# Side-chain changes in a minibinder against a Pseudoalteromonas globin

The starting design is a 94-residue minibinder that rests its third, fourth and fifth helices against a globin from Pseudoalteromonas. All structures and binding effects here are computed predictions, not experimental results.

Target sequence: MESSLFIKYGGFSRIYKVIEKFYDNILKSETLNAHFKHTNMERLIHHQTSFISSLMGGPDYISDEQLAQAHKNLGINLKDWQEMINILSLTFSEQGISEDDAKQVIAKLETKRDFIVCH

Starting design: MTIKEELVKIVKEKVEKLYEKTGDEKLKEILDANLSVAELEFEVGEFMHLNFSKKAFDKAYDKGIEAFEENPELTYEEKLLAALAAAIETILEQ

Structure prediction before any mutation:
Amino acid sequence: MESSLFIKYGGFSRIYKVIEKFYDNILKSETLNAHFKHTNMERLIHHQTSFISSLMGGPDYISDEQLAQAHKNLGINLKDWQEMINILSLTFSEQGISEDDAKQVIAKLETKRDFIVCH
Amino acid sequence: MTIKEELVKIVKEKVEKLYEKTGDEKLKEILDANLSVAELEFEVGEFMHLNFSKKAFDKAYDKGIEAFEENPELTYEEKLLAALAAAIETILEQ
Repeated sequence: MESSLFIKYGGFSRIYKVIEKFYDNILKSETLNAHFKHTNMERLIHHQTSFISSLMGGPDYISDEQLAQAHKNLGINLKDWQEMINILSLTFSEQGISEDDAKQVIAKLETKRDFIVCH
Repeated sequence: MTIKEELVKIVKEKVEKLYEKTGDEKLKEILDANLSVAELEFEVGEFMHLNFSKKAFDKAYDKGIEAFEENPELTYEEKLLAALAAAIETILEQ
């Protein structure tokens, strides 16, 4: 069995730095920045680090039901989702995560879309 | 002992010193649990992030990356443990 992506890419410490950069890029997005106008970004980045770590094979974080509950009133639409995915993909590339590995993480994230996107 | 087992022992010894320095019972919980390598790194990495300044955490991260990269013949688990050991040592030097 190959090592998990979490281990391969340096664990919590490295993923935290990647997610920091991701949210730096998110805040520059004209489409997405309004969602974070009143957000405690440090707390958000910590929670998102835990979430992405779990998708990369690190320790479990939350159930799909908990994920849906956390997002049910945020109004995130499919266009927001696609822009977020694009920025994440770019960030992974900038941070030295291989294209194939990034596709794996993004594929796992796509399985969570229906719990996050407003229907 | 295997290289992995030696590195786990080294990491746990450094976590014990961090417990002595901070008095934070979370570190004792970490030491008492039977954590996998990934869980150990996650819990200790998270602890260092939450309980030390961003500057201290970033410096520890930089030293961890050096250790991870300077050992290319180690397995990824062993590299992660080496990185964690270096990061904790850097925090202890603060």

Binder helix 3 covers target F6, F12 and H46. Helix 4 forms salt bridges with target K17 and E20, and helix 5 lies against target I7 and K8. Each candidate is made from the running best, initially this design, and compared with it.

## 1. E39Q

Binder E39, on helix 3, only grazes target P59. What happens when E39Q removes its charge?

Predicted binding is about the same, and the running best stays. Glutamine brushes the same proline, so the charge seems dispensable.

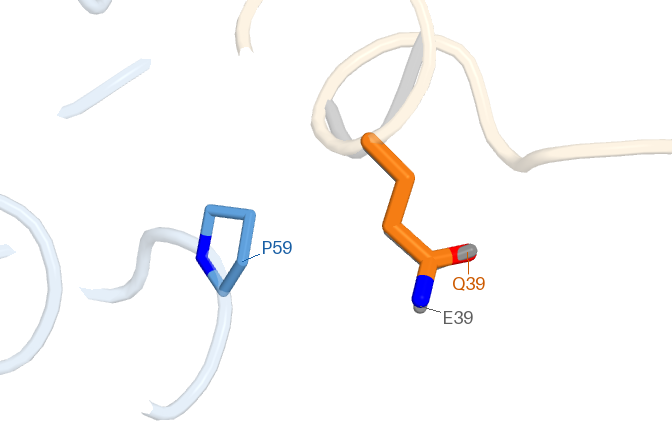
E39Q beside target P59, with the old side chain gray, the new one orange and target residues blue. Throughout, dashed lines are the polar contacts of just the one model drawn; the text follows the consensus of the predictions, so the two can differ.

## 2. E46K, H49Y and Y76F

Binder E46 and H49 flank target F12 and hydrogen-bond to target H46 and Y16, respectively, while binder Y76 touches target S3 and K8. How do E46K, H49Y and Y76F fare together?

Predicted affinity is far lower. Most packing survives, but both hydrogen bonds and the contact with target S3 disappear. These losses may explain the drop, though no single change can be blamed.

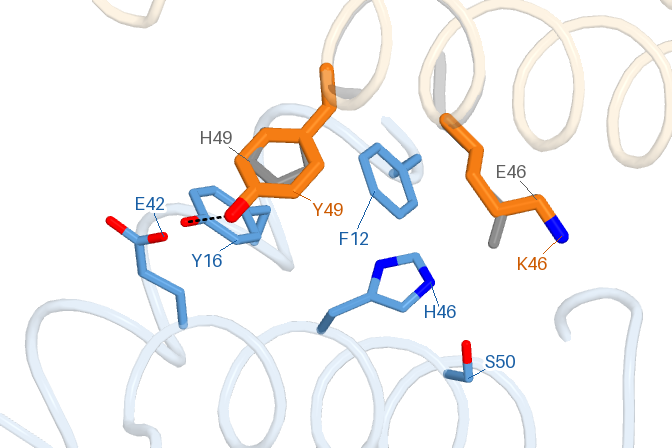
H49Y and E46K with target F12, Y16 and H46.

## 3. A38E

Binder A38, on helix 3, sits against target F6 and I7. What does the longer, charged side chain of A38E do?

Predicted binding is weaker. Glutamate keeps both neighbours, but its carboxylate probably suits their hydrophobic surface poorly.

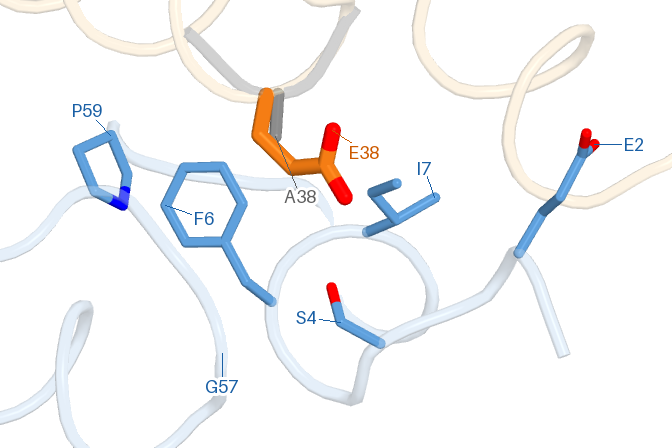
A38E near target F6, I7 and P59.

## 4. F42I, L50V and K54H

Binder F42 nestles among target F6, F12, S50, S53 and P59. Binder L50 touches target H46, and binder K54 pairs with target E20. What follows from F42I, L50V and K54H?

This candidate is far less likely to bind, by the model, and cannot be placed reliably on the target. Removing an aromatic anchor and a salt bridge together is a plausible cause.

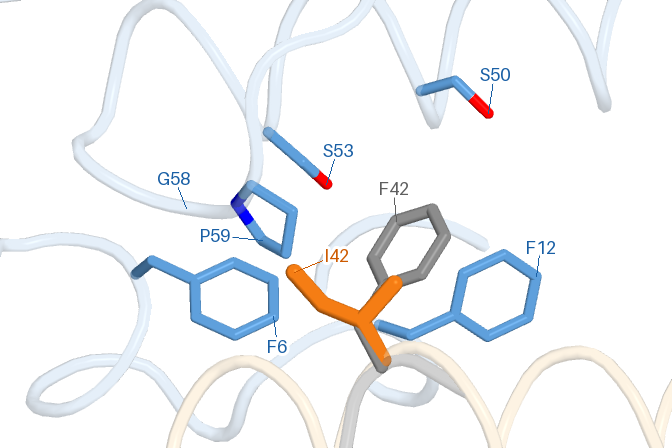
F42I overlaid on the earlier pose, among target F6, F12, S50, S53 and P59.

## 5. L50H and E77F

Binder L50 leans on target H46, and binder E77, on helix 5, meets target I7. How does the complex respond to L50H and E77F?

The pair is predicted to destabilize it. Binder F77 reaches target S3 and I7, but binder H50 has no lasting partner. The lost leucine packing may outweigh anything the phenylalanine adds.

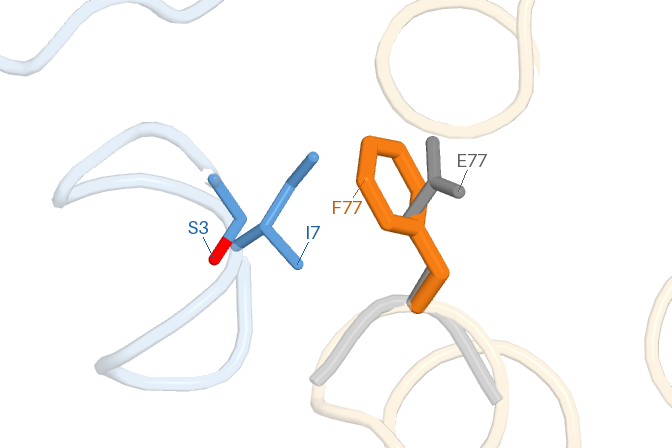
E77F beside target S3 and I7.

## 6. E39V and F42M

Binder E39 skims target P59, while binder F42 fills the site lined by target F6 and F12. What comes of E39V with F42M?

Predicted binding is much weaker, with no dependable arrangement of the chains. Flexible methionine may replace a flat ring poorly, although the valine could also be responsible.

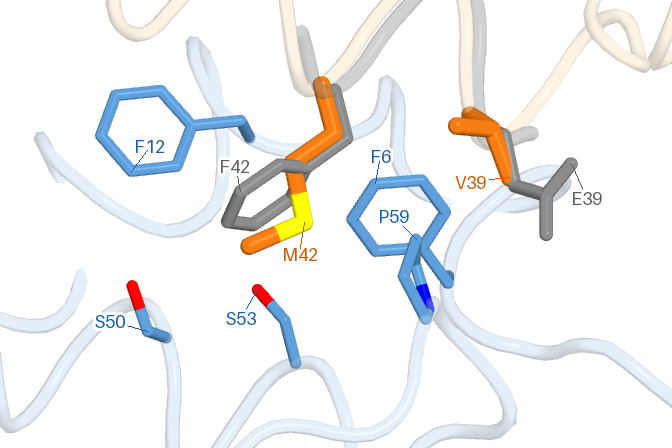
F42M and E39V with target F6, F12 and P59.

## 7. E39L

Binder E39 has only a marginal contact with target P59. Does making it hydrophobic with E39L matter?

Predicted affinity is much lower. Leucine just brushes target F12 and P59, but the binder shifts: its A38 leaves target F6, and its E41 loses target G11 and a hydrogen bond to the target F12 backbone. Since glutamine is tolerated, a polar side chain here may help preserve the alignment.

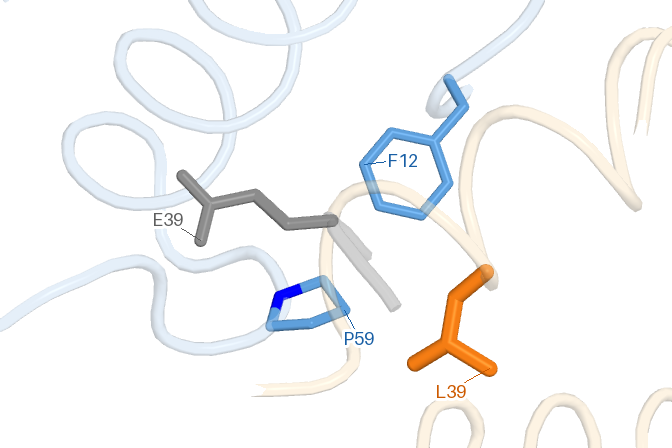
E39L near target F12 and P59, with the old binder overlaid on the new pose.

## 8. A38S, E39D and E46D

Along binder helix 3, A38 touches target F6 and I7, E39 grazes target P59, and E46 hydrogen-bonds to target H46. What is the effect of A38S, E39D and E46D?

By the model, binding is far less likely, and the binder's placement is uncertain. Aspartate may be too short to reach target H46, but the accompanying changes leave that unproven.

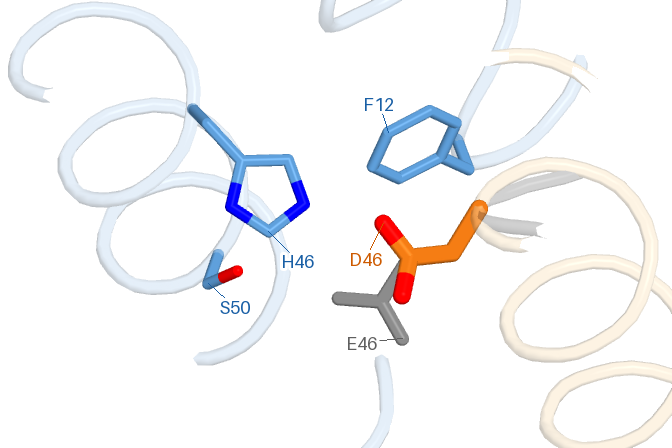
E46D overlaid on the earlier pose, with target F12, H46 and S50.

## 9. A38L

Binder A38 offers just a methyl group to target F6 and I7. What if A38L supplies a larger hydrophobic group?

Predicted binding is far weaker, and no trustworthy pose emerges. Together with A38E, this suggests that space is tight here, whatever the polarity.

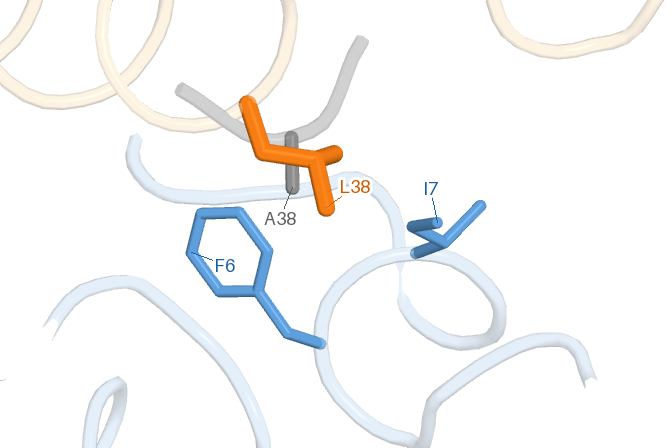
A38L beside target F6 and I7.

## 10. E43Y

Binder E43, on helix 3, has no consistent contact with the target. Does E43Y make a difference?

Predicted affinity is higher, and this candidate becomes the running best. Tyrosine lies against target P59, and the gain probably reflects the favorable packing of aromatic rings on proline.

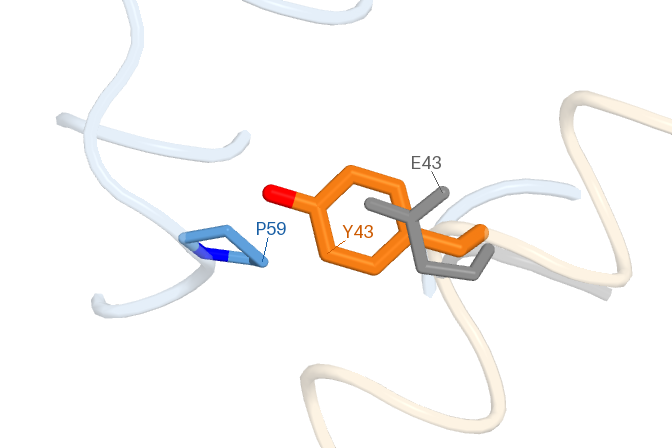
E43Y beside target P59.

## 11. Y76D and L80Y

On binder helix 5, Y76 touches target S3 and K8, and L80 touches target I7 and G10. Where do Y76D and L80Y lead?

They are predicted to destabilize the complex greatly. Aspartate hardly reaches target K8, and the new tyrosine meets target Y9 and G10, leaving I7. Lost packing may outweigh gains elsewhere, including a salt bridge from binder D62 to target K17.

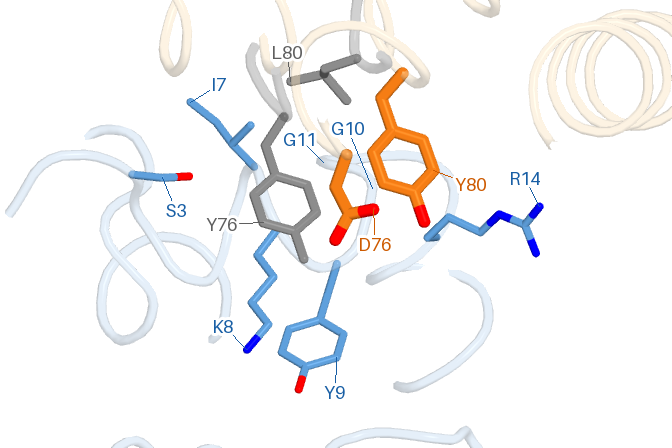
L80Y and Y76D with target S3, I7, K8, Y9 and G10.

## 12. H49F and F57D

In the running best, binder H49 contacts target F12, Y16 and H46, hydrogen-bonding to the tyrosine. Binder F57, on helix 4, covers target F12, S13 and Y16. What do H49F and F57D bring?

Predicted binding is stronger, and both changes join E43Y in the running best. Binder F49 loses the hydrogen bond but keeps those neighbours and adds target E42, while binder D57 finds no steady partner.

Elsewhere, binder Y61 gains target F12 and Y16, binder D62 pairs with target K17, and binder Y43 leaves target P59. Better aromatic packing may explain the gain, but neither change is tested alone.

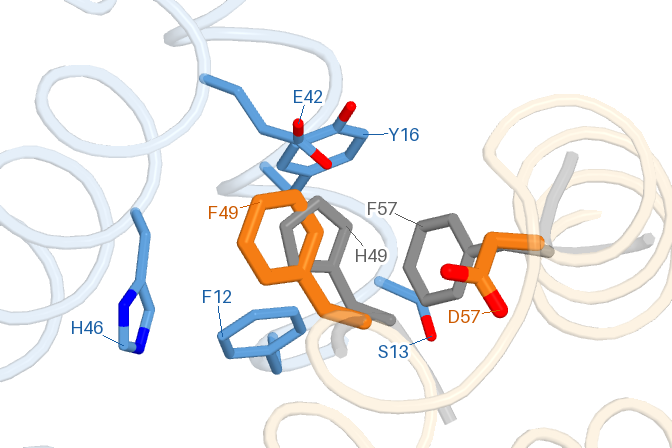
H49F and F57D among target F12, S13, Y16, E42 and H46.

## 13. F49L and L80M

Binder F49 meets target F12, Y16, E42 and H46, and binder L80 rests on target I7 and G10. How do F49L and L80M compare?

Predicted affinity is essentially unchanged, and neither change is kept. Leucine gives up only target E42, and methionine retains both partners, suggesting that these sites accept some hydrophobic variety.

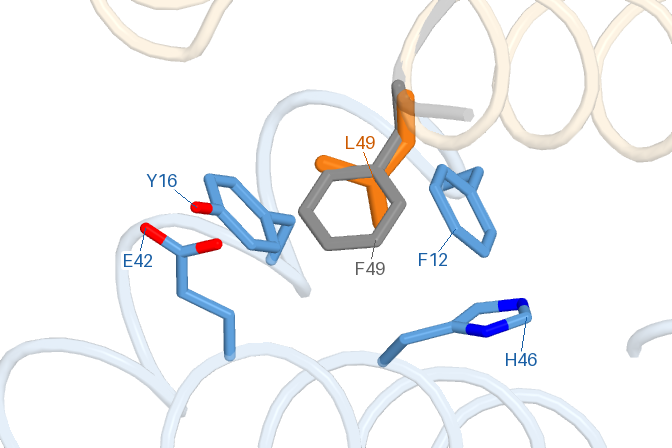
F49L with target F12, Y16, E42 and H46.

## 14. A38V, D58V and Y76W

Binder A38 adjoins target F6 and I7, binder D58 lies near the like charge of target E20, and binder Y76 meets target S3 and K8. What results from A38V, D58V and Y76W?

The model makes this candidate much less likely to bind. Binder V38 additionally contacts target G58 and P59, binder V58 grazes target K17, and binder W76 keeps only target K8. Crowding at binder position 38 would fit earlier candidates, though the other changes may contribute.

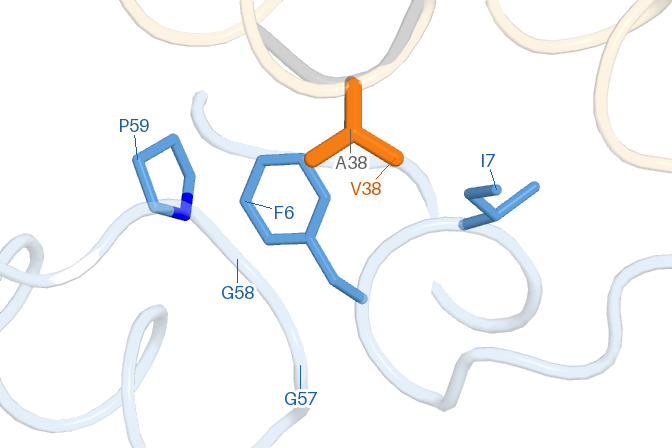
A38V among target F6, I7, G58 and P59.

## 15. Y61A

Binder Y61, on helix 4, spreads over target F12, S13 and Y16. What happens when Y61A removes the ring?

Predicted binding is weaker. Alanine touches only target K17. With aspartate at binder position 57, helix 4 probably leaves the target's aromatic patch poorly covered.

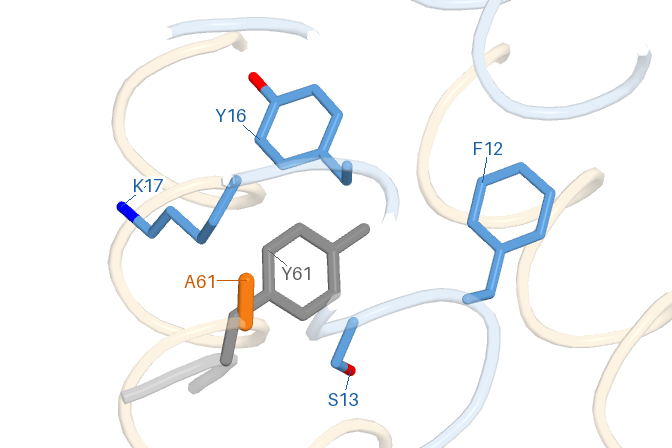
Y61A with target F12, S13, Y16 and K17.

## 16. E46Y

Binder E46 lies against target F12 and H46, hydrogen-bonding to the histidine. How does E46Y fare there?

Predicted affinity is far lower, and the model cannot settle on a pose. Tyrosine may be too bulky to reproduce glutamate's hydrogen-bond geometry.

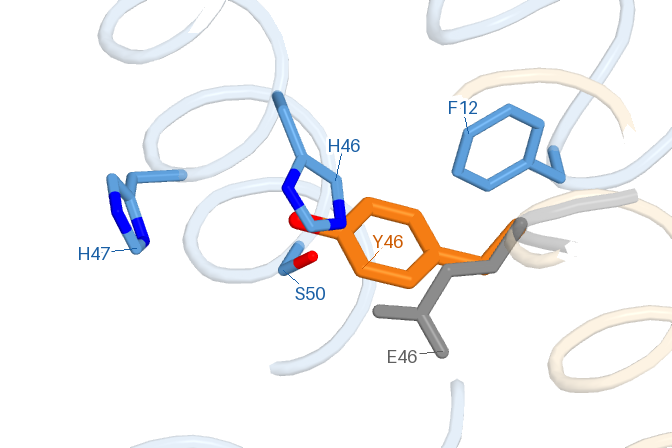
E46Y overlaid on the earlier pose, with target F12, H46, H47 and S50.

## 17. E41D, D57F and Y61A

Binder E41 touches target G11 and F12 and hydrogen-bonds to the latter's backbone. Binder D57 lacks a steady partner, and binder Y61 covers target F12, S13 and Y16. What do E41D, D57F and Y61A do together?

They are predicted to stabilize the complex, and all enter the running best. Binder D41 keeps the backbone bond and meets target F6, the restored F57 covers target F12 and Y16, and binder A61 touches target S13. Binder Y43 regains target P59, and binder D58 hydrogen-bonds to target Y16.

Since Y61A alone weakens predicted binding, its effect may depend on context: binder F57 could make the tyrosine unnecessary. The contribution of each change remains unresolved.

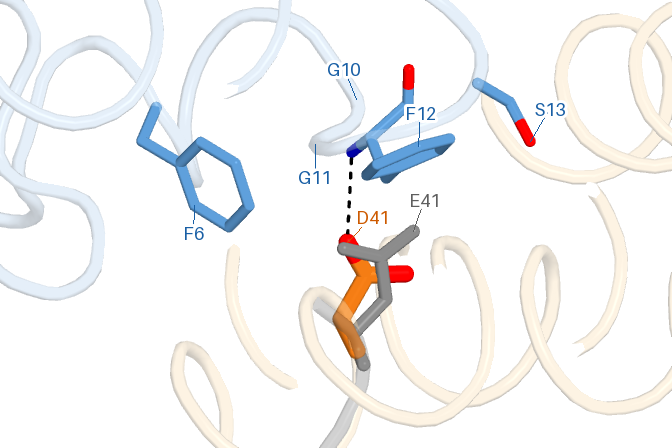
E41D beside target F6, G11 and F12.

## The resulting design

Candidate 17 is the best overall, with predicted binding far stronger than that of the start. It differs from the start by E41D, E43Y, H49F and Y61A.

Final sequence: MTIKEELVKIVKEKVEKLYEKTGDEKLKEILDANLSVAELDFYVGEFMFLNFSKKAFDKAADKGIEAFEENPELTYEEKLLAALAAAIETILEQ

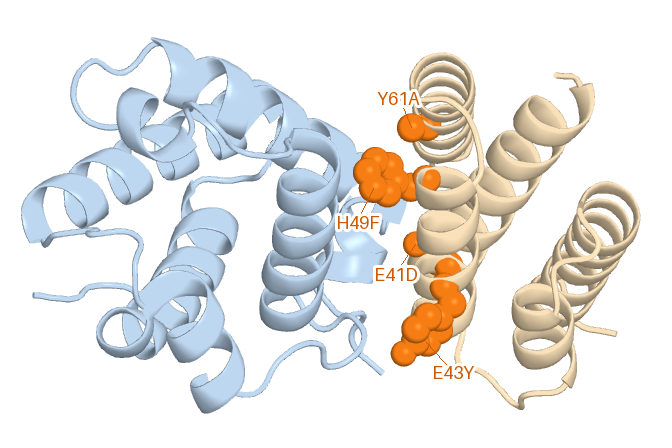
The whole final complex, with the target pale blue, the binder pale orange and side chains that differ from the start as orange spheres.

## What this target wants

The predictions favor a binder whose helix 3 packs closely around target F6 and F12. That means a small alanine at binder position 38, phenylalanine at 42, and phenylalanine or leucine at 49, with tyrosine at 43 to reach target P59. They also favor an acidic residue at binder position 41 for the target F12 backbone, and glutamate at 46 for target H46, with binder L50 alongside.

On helix 4, the favored designs cover target F12 and Y16 with a ring from binder position 57 or 61. Around it, the best design pairs binder K54 with target E20, binder D58 and D62 with target K17, and binder E69 with target R14. Helix 5 does well with tyrosine at 76 and leucine or methionine at 80.

The predictions argue against larger side chains at binder position 38, leucine in place of glutamate or glutamine at 39, and tyrosine at 46. Replacing binder F42 or Y76 also looks risky, although that evidence comes only from combined changes.